The target is the CRISPR-associated endoribonuclease Cas2 from Chlorobaculum tepidum.

Target sequence: MLVLVTYDVNTETPAGRRRLRRIAKTCQNYGQRVQFSVFECNVDPAQWVKLRSKLLNEMDPKLDSLRFYFLGSNWQGRVEHEGAKEPRDLEGTLIL

Starting minibinder sequence: SIMRMWLILFKDGTFEVVPQSEAKRVAGEKPPEALILIEAESEEDLRRKVVLTIAKIDKPLRKQ

The two are predicted to dock like this:
């Protein structure tokens, strides 16, 4: 299964910078970086359970956020969100 | 040739990528939060651009 992992880690403190490093390292074990805080992970269900569990243990839900985009066949997908949430930036994104 | 596809984001956390001919129907059935045009040269290029677009939307860079 293909999962896009996105994260936004608060790095104002050394502890936050350590969480960022650990989260990035965990993602690297399961997938490839496509942007600074975005990984494309091709995992089976057992690997997904492990990946998700490790990321949730490494984040601080009061300061950090994780999102998981599940890319299904037929270009239909779902999103899971964990932790603190930032508003989406939708300004000027509609093109007709 | 260029593929023109619409990334449709919904408030319930789902999304679809549909051809231009389907975008109005899909958006009419379930009110979207956003519709974003993506132009791609292949299915692989489309996937990559969808990924990058979602990543951009989830990161409010200008407000922090």
């Amino acid at each position: 299964m293909l999962v896009l992992v996105t994260y936004d880690v608060n790095t104002e403190t050394p502890a936050g910078r350590r969480r960022l490093r650990r989260i990035a390292k965990t993602c690297q074990n399961y997938g490839q970086r496509v942007q600074f805080s975005v990984f494309e992970c091709n995992v089976d269900p057992a690997q997904w359970v492990k990946l998700r569990s490790k990321l949730l243990n490494e984040m601080d839900p009061k300061l950090d956020s994780l999102r998981f985009y599940f890319l299904g066949s037929n270009w239909q997908g779902r999103v899971e969100h964990e932790g603190a949430k930032e508003p989406r930036d939708l300004e000027g994104t509609l093109i007709l | 040739s260029i593929m023109r596809m619409w990334l449709i984001l919904f408030k319930d956390g789902t999304f679809e990528v549909v051809p231009q001919s389907e975008a109005k129907r899909v958006a009419g059935e379930k009110p979207p939060e956003a519709l974003i045009l993506i132009e791609a040269e292949s299915e692989e290029d489309l996937r990559r651009k969808v990924v990058l677009t979602i990543a951009k939307i989830d990161k409010p860079l200008r407000k922090q």

Every structure and change in binding described here was predicted by a computer model, not observed in an experiment.

## Variant 1: Lys63Ser

We began with Lys63Ser, at the end of the binder's second helix, and the modelled interaction stayed just as poor. Neither version could be placed reliably on the target, leaving no contacts to compare. The starting design remained the incumbent, our best so far.

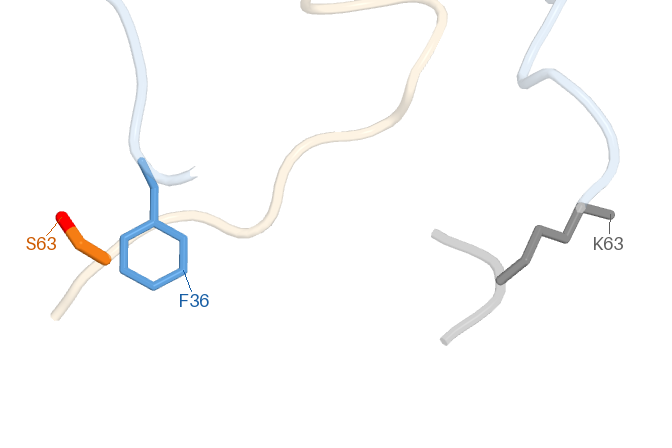
Lys63Ser near target Phe36, with the old binder overlaid on the new pose, the old side chain gray, the new one orange and the target residue blue. Dashes in these pictures mark polar contacts in a single prediction; some don't hold up in repeat predictions, and the text doesn't count them.

## Variant 2: Phe10Trp, Ile54Phe, Asp58Trp

Next came Phe10Trp in the binder's first strand, with Ile54Phe and Asp58Trp in its second helix. The prediction was as poor as the incumbent's. All three side chains grew, but the binder still had no clear position, and the mutations were dropped.

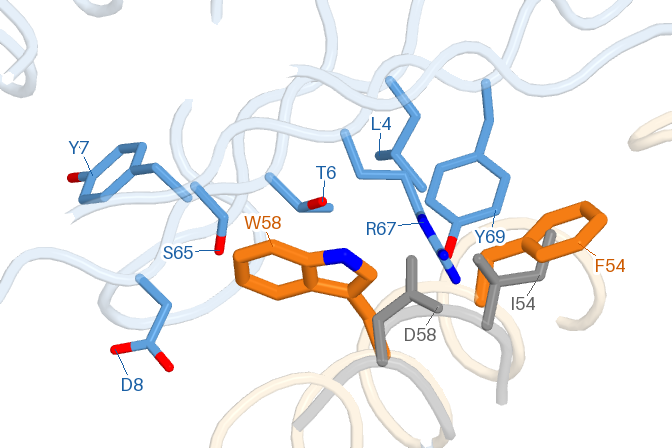
Asp58Trp and Ile54Phe among target residues including Leu4, Thr6, Arg67 and Tyr69.

## Variant 3: Asp58Tyr

Asp58Tyr, alone in that helix, scored level with the incumbent in the model. Trading a negative charge for an aromatic ring left the placement unresolved, so the starting sequence stayed.

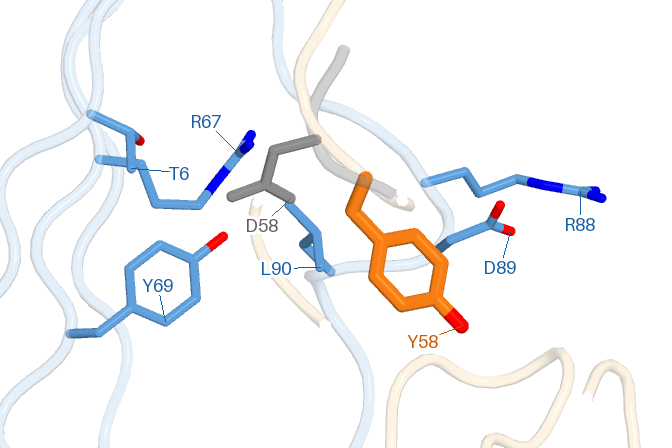
Asp58Tyr with target Thr6, Arg67, Tyr69 and Arg88 through Leu90.

## Variant 4: Glu16Arg

With Glu16Arg, in the binder's second strand, the modelled interaction got stronger. We now had a credible complex, in which the arginine lay against target Gln76. Its longer reach or reversed charge may have suited that surface, though we had no reliable view of the glutamate for comparison. This variant became the incumbent.

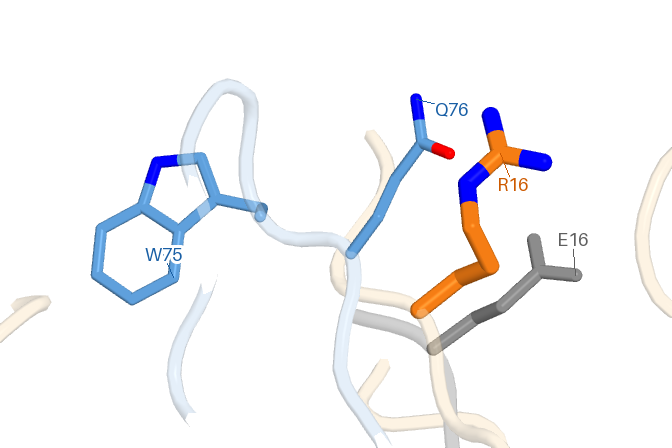
Glu16Arg beside target Trp75 and Gln76.

## Variant 5: Ala34Val, Leu35Phe, Ala55Phe

Ala34Val and Leu35Phe in the third strand, together with Ala55Phe in the second helix, weakened the modelled interaction. In the incumbent, binder Ala34 had grazed target Leu90 and Leu94, while binder Leu35 and Ala55 rested on target Leu96 and Val38, respectively. Afterwards the pose was uncertain. The larger side chains may have crowded these hydrophobic contacts, but no single mutation could be blamed. None was kept.

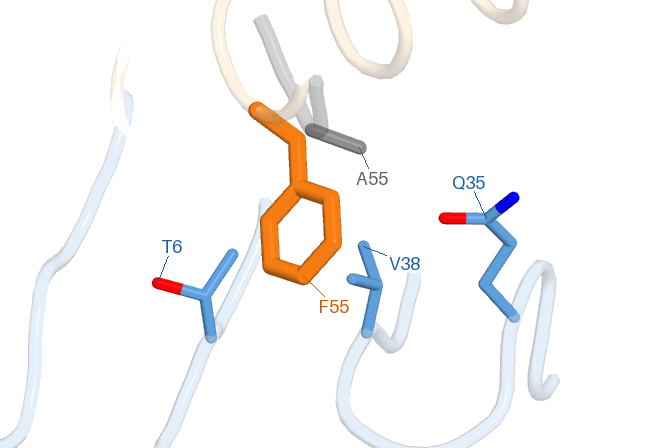
Ala55Phe with target Thr6, Gln35 and Val38.

## Variant 6: Ala55Tyr

Ala55Tyr by itself left the predicted interaction about the same. The alanine's methyl group had met target Val38, whereas the tyrosine variant had no dependable placement. A ring at this helix position thus brought neither a clear gain nor a clear penalty, and alanine stayed.

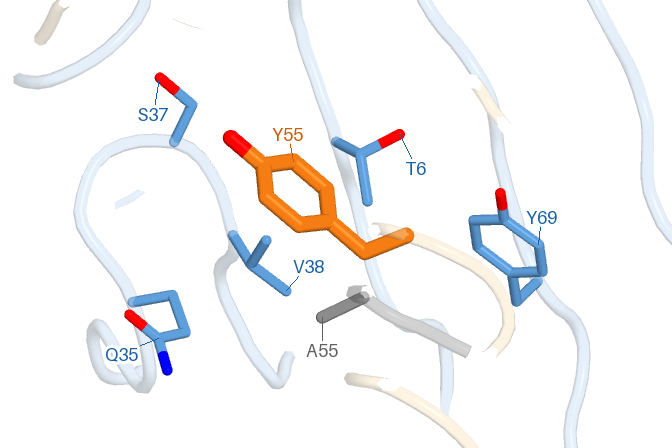
Ala55Tyr with target Thr6, Gln35, Ser37, Val38 and Tyr69.

## Variant 7: Ala34Gln, Arg47Ile, Ala55Trp

Combining Ala34Gln in the third strand with Arg47Ile and Ala55Trp in the second helix gave a prediction that scored below the incumbent. Binder Arg47 had formed a salt bridge with target Glu40 and leaned on target Trp75. Isoleucine cannot make that bridge, and the other mutations put a polar group where alanine had brushed target Leu90 and Leu94, and bulk where it had met target Val38. Any of these might have mattered, but the new pose was too uncertain to tell. All three were discarded.

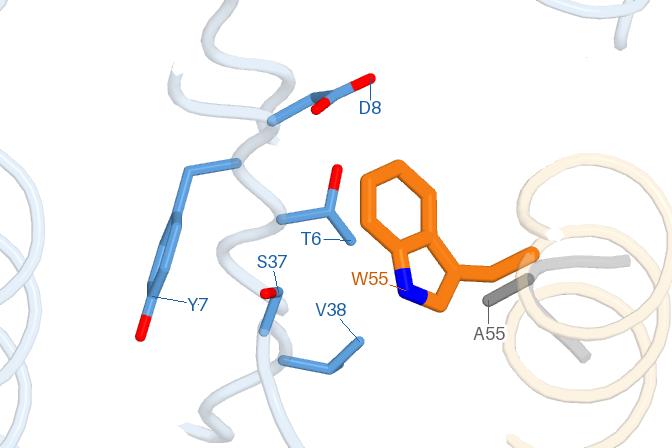
Ala55Trp near target Thr6, Ser37 and Val38, with the old binder overlaid on the new pose.

## Variant 8: Arg62Tyr

Arg62Tyr, late in the second helix, made little difference to the modelled interaction. The arginine had only skimmed target Asp8, Phe36 and Ser37, so perhaps there was little to lose. With tyrosine the binder's position was unclear, and the incumbent held.

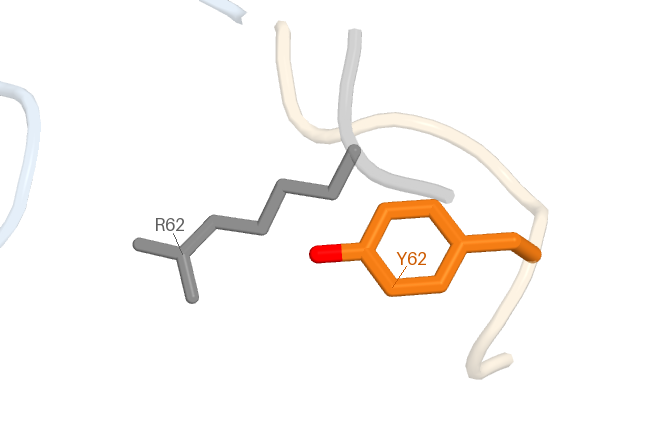
Arg62Tyr, with the old binder overlaid on the new pose and no target residue near enough to draw.

## Variant 9: Phe15Asn, Leu46Met, Ile54Met

When Phe15Asn in the second strand joined Leu46Met and Ile54Met in the second helix, the modelled interaction got weaker. Binder Phe15 had nestled against target Leu71, Gly77 and Arg78, sharing a backbone hydrogen bond with that glycine. Binder Leu46 had touched target Trp75, and binder Ile54 had covered target Leu4 and Tyr69. No trustworthy pose remained. Replacing the ring with a small polar amide was a plausible cause, although the flexible methionines could also have contributed. The set was dropped.

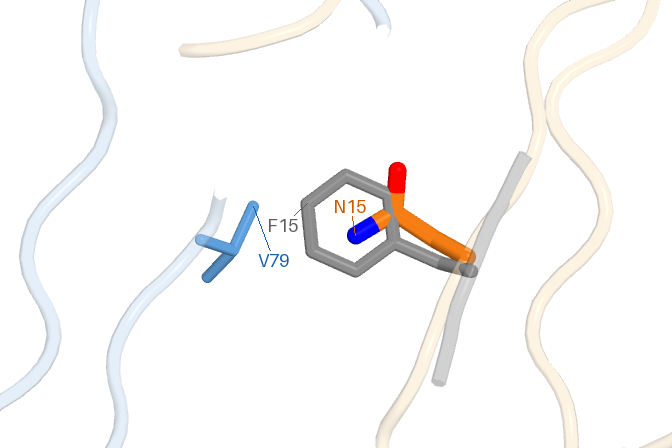
Phe15Asn near target Val79, with the old binder overlaid on the new pose.

## Variant 10: Leu9Phe

Leu9Phe, in the first strand, made the modelled interaction far stronger. Leucine had hardly reached target Arg88 and Leu90, whereas phenylalanine settled against target Tyr69 and Val79. Binder Phe15 also gained contact with that valine, and the backbone of binder Asp58 hydrogen-bonded to target Arg67. The broad ring probably filled out a hydrophobic patch and helped seat its neighbours. It was carried forward alongside Glu16Arg.

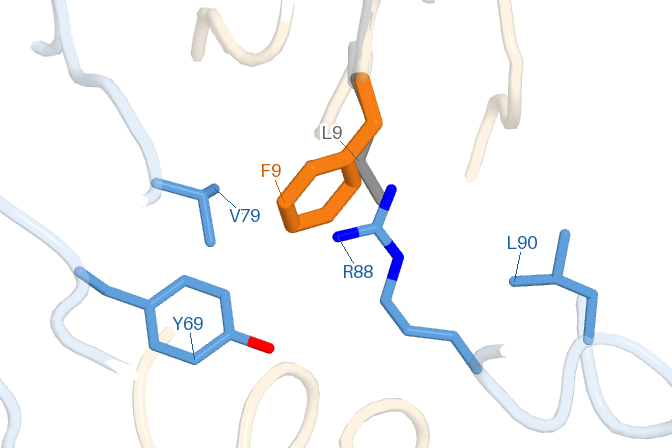
Leu9Phe with target Tyr69, Val79, Arg88 and Leu90.

## Variant 11: Arg62Lys

Arg62Lys, which preserved the positive charge near the helix end, probably weakened the predicted interaction. Neither residue held a consistent target contact, so nothing local explained this. Elsewhere, binder Phe9, Phe15 and Arg16 lost contact with target Val79, Leu71 and Gln76, respectively, while binder Trp6 and Leu35 picked up target Leu94 and Ile95. Arginine was retained.

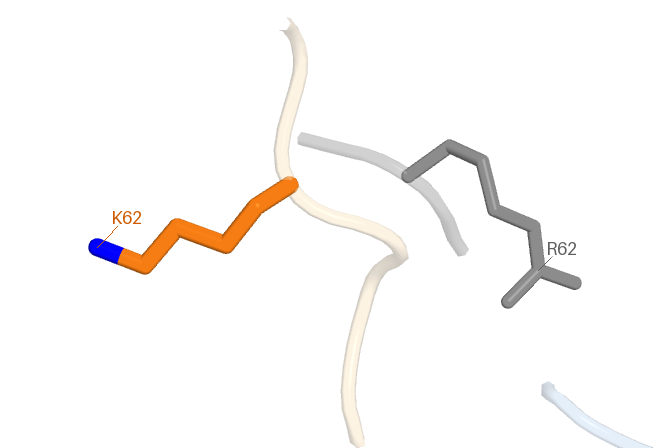
Arg62Lys, with the old binder overlaid on the new pose and no target residue within drawing range.

## Variant 12: Glu33Leu, Ala34Ile, Pro60Ile

Glu33Leu and Ala34Ile in the third strand, plus Pro60Ile in the second helix, scored far above the incumbent in the model. Binder position 33 gave up a salt bridge with target Arg88 but gained a backbone hydrogen bond with target Leu94. Both mutated strand positions still touched target Leu90. Binder Pro60 had rested on target Glu86, whereas isoleucine only brushed target Leu96.

Binder Pro32 now lay against target Thr93 and hydrogen-bonded to it through the backbone, and binder Leu37 paired with the backbone of target Leu96. Binder Asp58 lost its backbone bond to target Arg67. Longer strand pairing may explain the gain, and removing proline may have steadied the helix, but the credit belonged to the set. All three entered the incumbent.

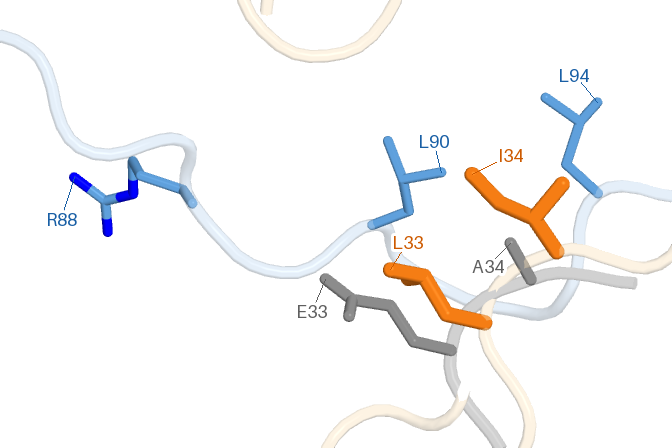
Glu33Leu and Ala34Ile with target Arg88, Leu90 and Leu94.

## Variant 13: Pro32Val, Leu33Arg, Ile34Ala

After Pro32Val, Leu33Arg and Ile34Ala, in the third strand and the loop before it, the modelled interaction was essentially unchanged. Valine kept proline's contacts with target Thr93. Arginine exchanged contact with target Leu90 for a salt bridge to target Asp89, while alanine left that leucine and merely grazed target Thr93 and Leu94. Other contacts shifted too, but the backbone bond to target Leu94 survived, suggesting that pairing mattered more here than the particular side chains. The incumbent stayed.

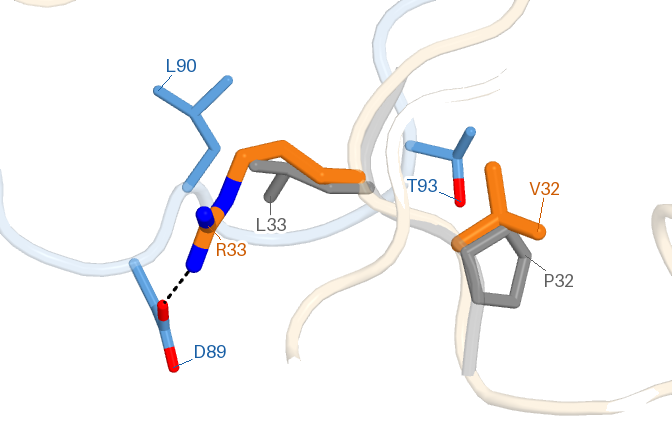
Leu33Arg and Pro32Val with target Asp89, Leu90 and Thr93.

## Variant 14: Lys63Ala

Lys63Ala, at the helix end, was predicted to bind about as well as the incumbent. Neither side chain engaged the target consistently, which may explain the tolerance. Nearby, binder Gln64 gained a hydrogen bond to the backbone of target Arg88, while binder Arg62 approached the like charge of target Arg67. The mutation was not kept.

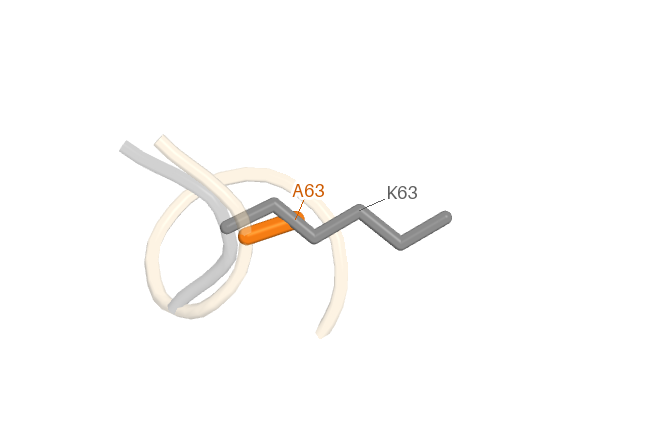
Lys63Ala, with no target residue close enough to show.

## Variant 15: Gly13Glu

With Gly13Glu, in the second strand, the modelled interaction held roughly steady. Glutamate preserved the backbone bond to target Val79 and added a salt bridge to target Arg67. Among other shifts, however, binder Phe9 and Phe15 both lost contact with target Tyr69, which may have offset the new charge pair. Glycine remained.

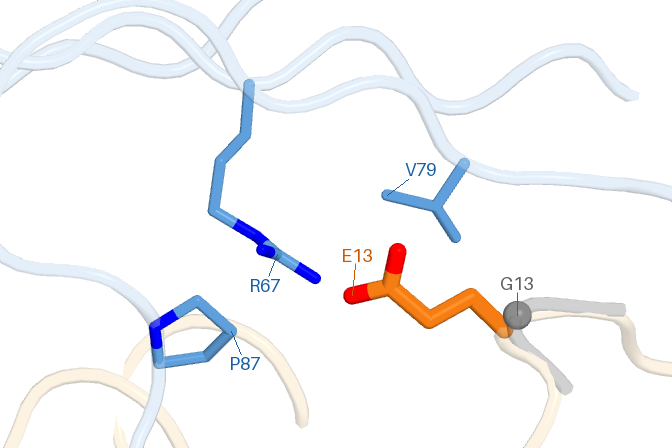
Gly13Glu with target Arg67, Val79 and Pro87.

## Variant 16: Arg62Ser

Arg62Ser, in the second helix, scored below the incumbent in the prediction. Unlike in earlier incumbents, binder Arg62 was now well engaged, hydrogen-bonding to target Thr6 and Ser65 and lying against target Tyr7 and Arg67. Serine offered only a hydrogen bond to target Arg67, and binder Lys59 lost its bond to target Gln35. Serine was probably too short to replace the arginine's network, despite new contacts elsewhere with target Arg88. It was dropped.

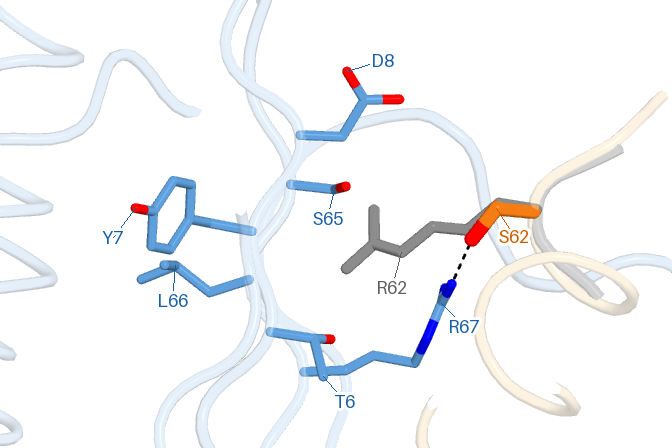
Arg62Ser with target Thr6 through Asp8 and Ser65 through Arg67.

## What the target wants

The best design overall was variant 12, carrying Leu9Phe, Glu16Arg, Glu33Leu, Ala34Ile and Pro60Ile. Its interface was confidently predicted, and its modelled interaction was far stronger than the starting design's.

Final sequence: SIMRMWLIFFKDGTFRVVPQSEAKRVAGEKPPLILILIEAESEEDLRRKVVLTIAKIDKILRKQ

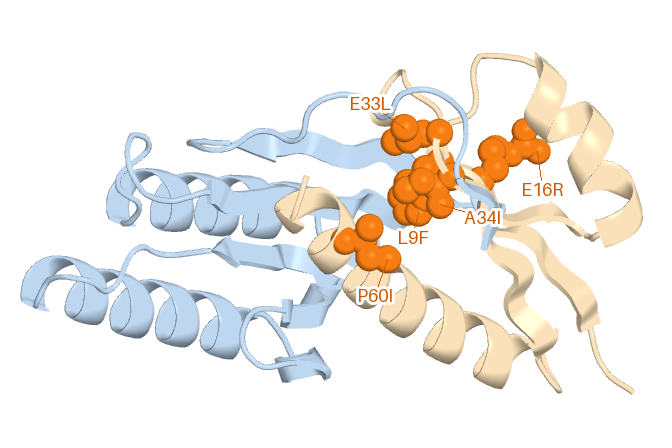
The final complex, with the target pale blue, the binder pale orange and the side chains that differ from the start as orange spheres.

So what did the predictions favor? They favored backbone pairing along two target stretches: binder positions 13, 15 and 17 with target Val79, Gly77 and Trp75, and binder positions 33, 35 and 37 with target Leu94 and Leu96. They also favored aromatic rings at binder positions 9 and 15, against target Tyr69 and Val79, and arginine over glutamate at 16. Of these, only the preferences at 9 and 16 were isolated by single mutations.

Along the helix, the favored design placed hydrophobic binder residues 46, 50, 51, 54 and 55 over target Trp75, Leu4, Val34, Tyr69 and Val38. It then turned polar, with binder Asp58 forming a salt bridge to target Arg67 and the long Arg62 side chain reaching target Thr6 and Ser65. Binder positions 32 to 34 and 63 tolerated some change.

The predictions argued against shortening binder Arg62 and, with evidence only from combined mutations, against losing the ring at 15 or keeping proline at 60. Large rings at 55 never helped, and a new salt bridge brought no predicted gain when hydrophobic packing was lost along with it.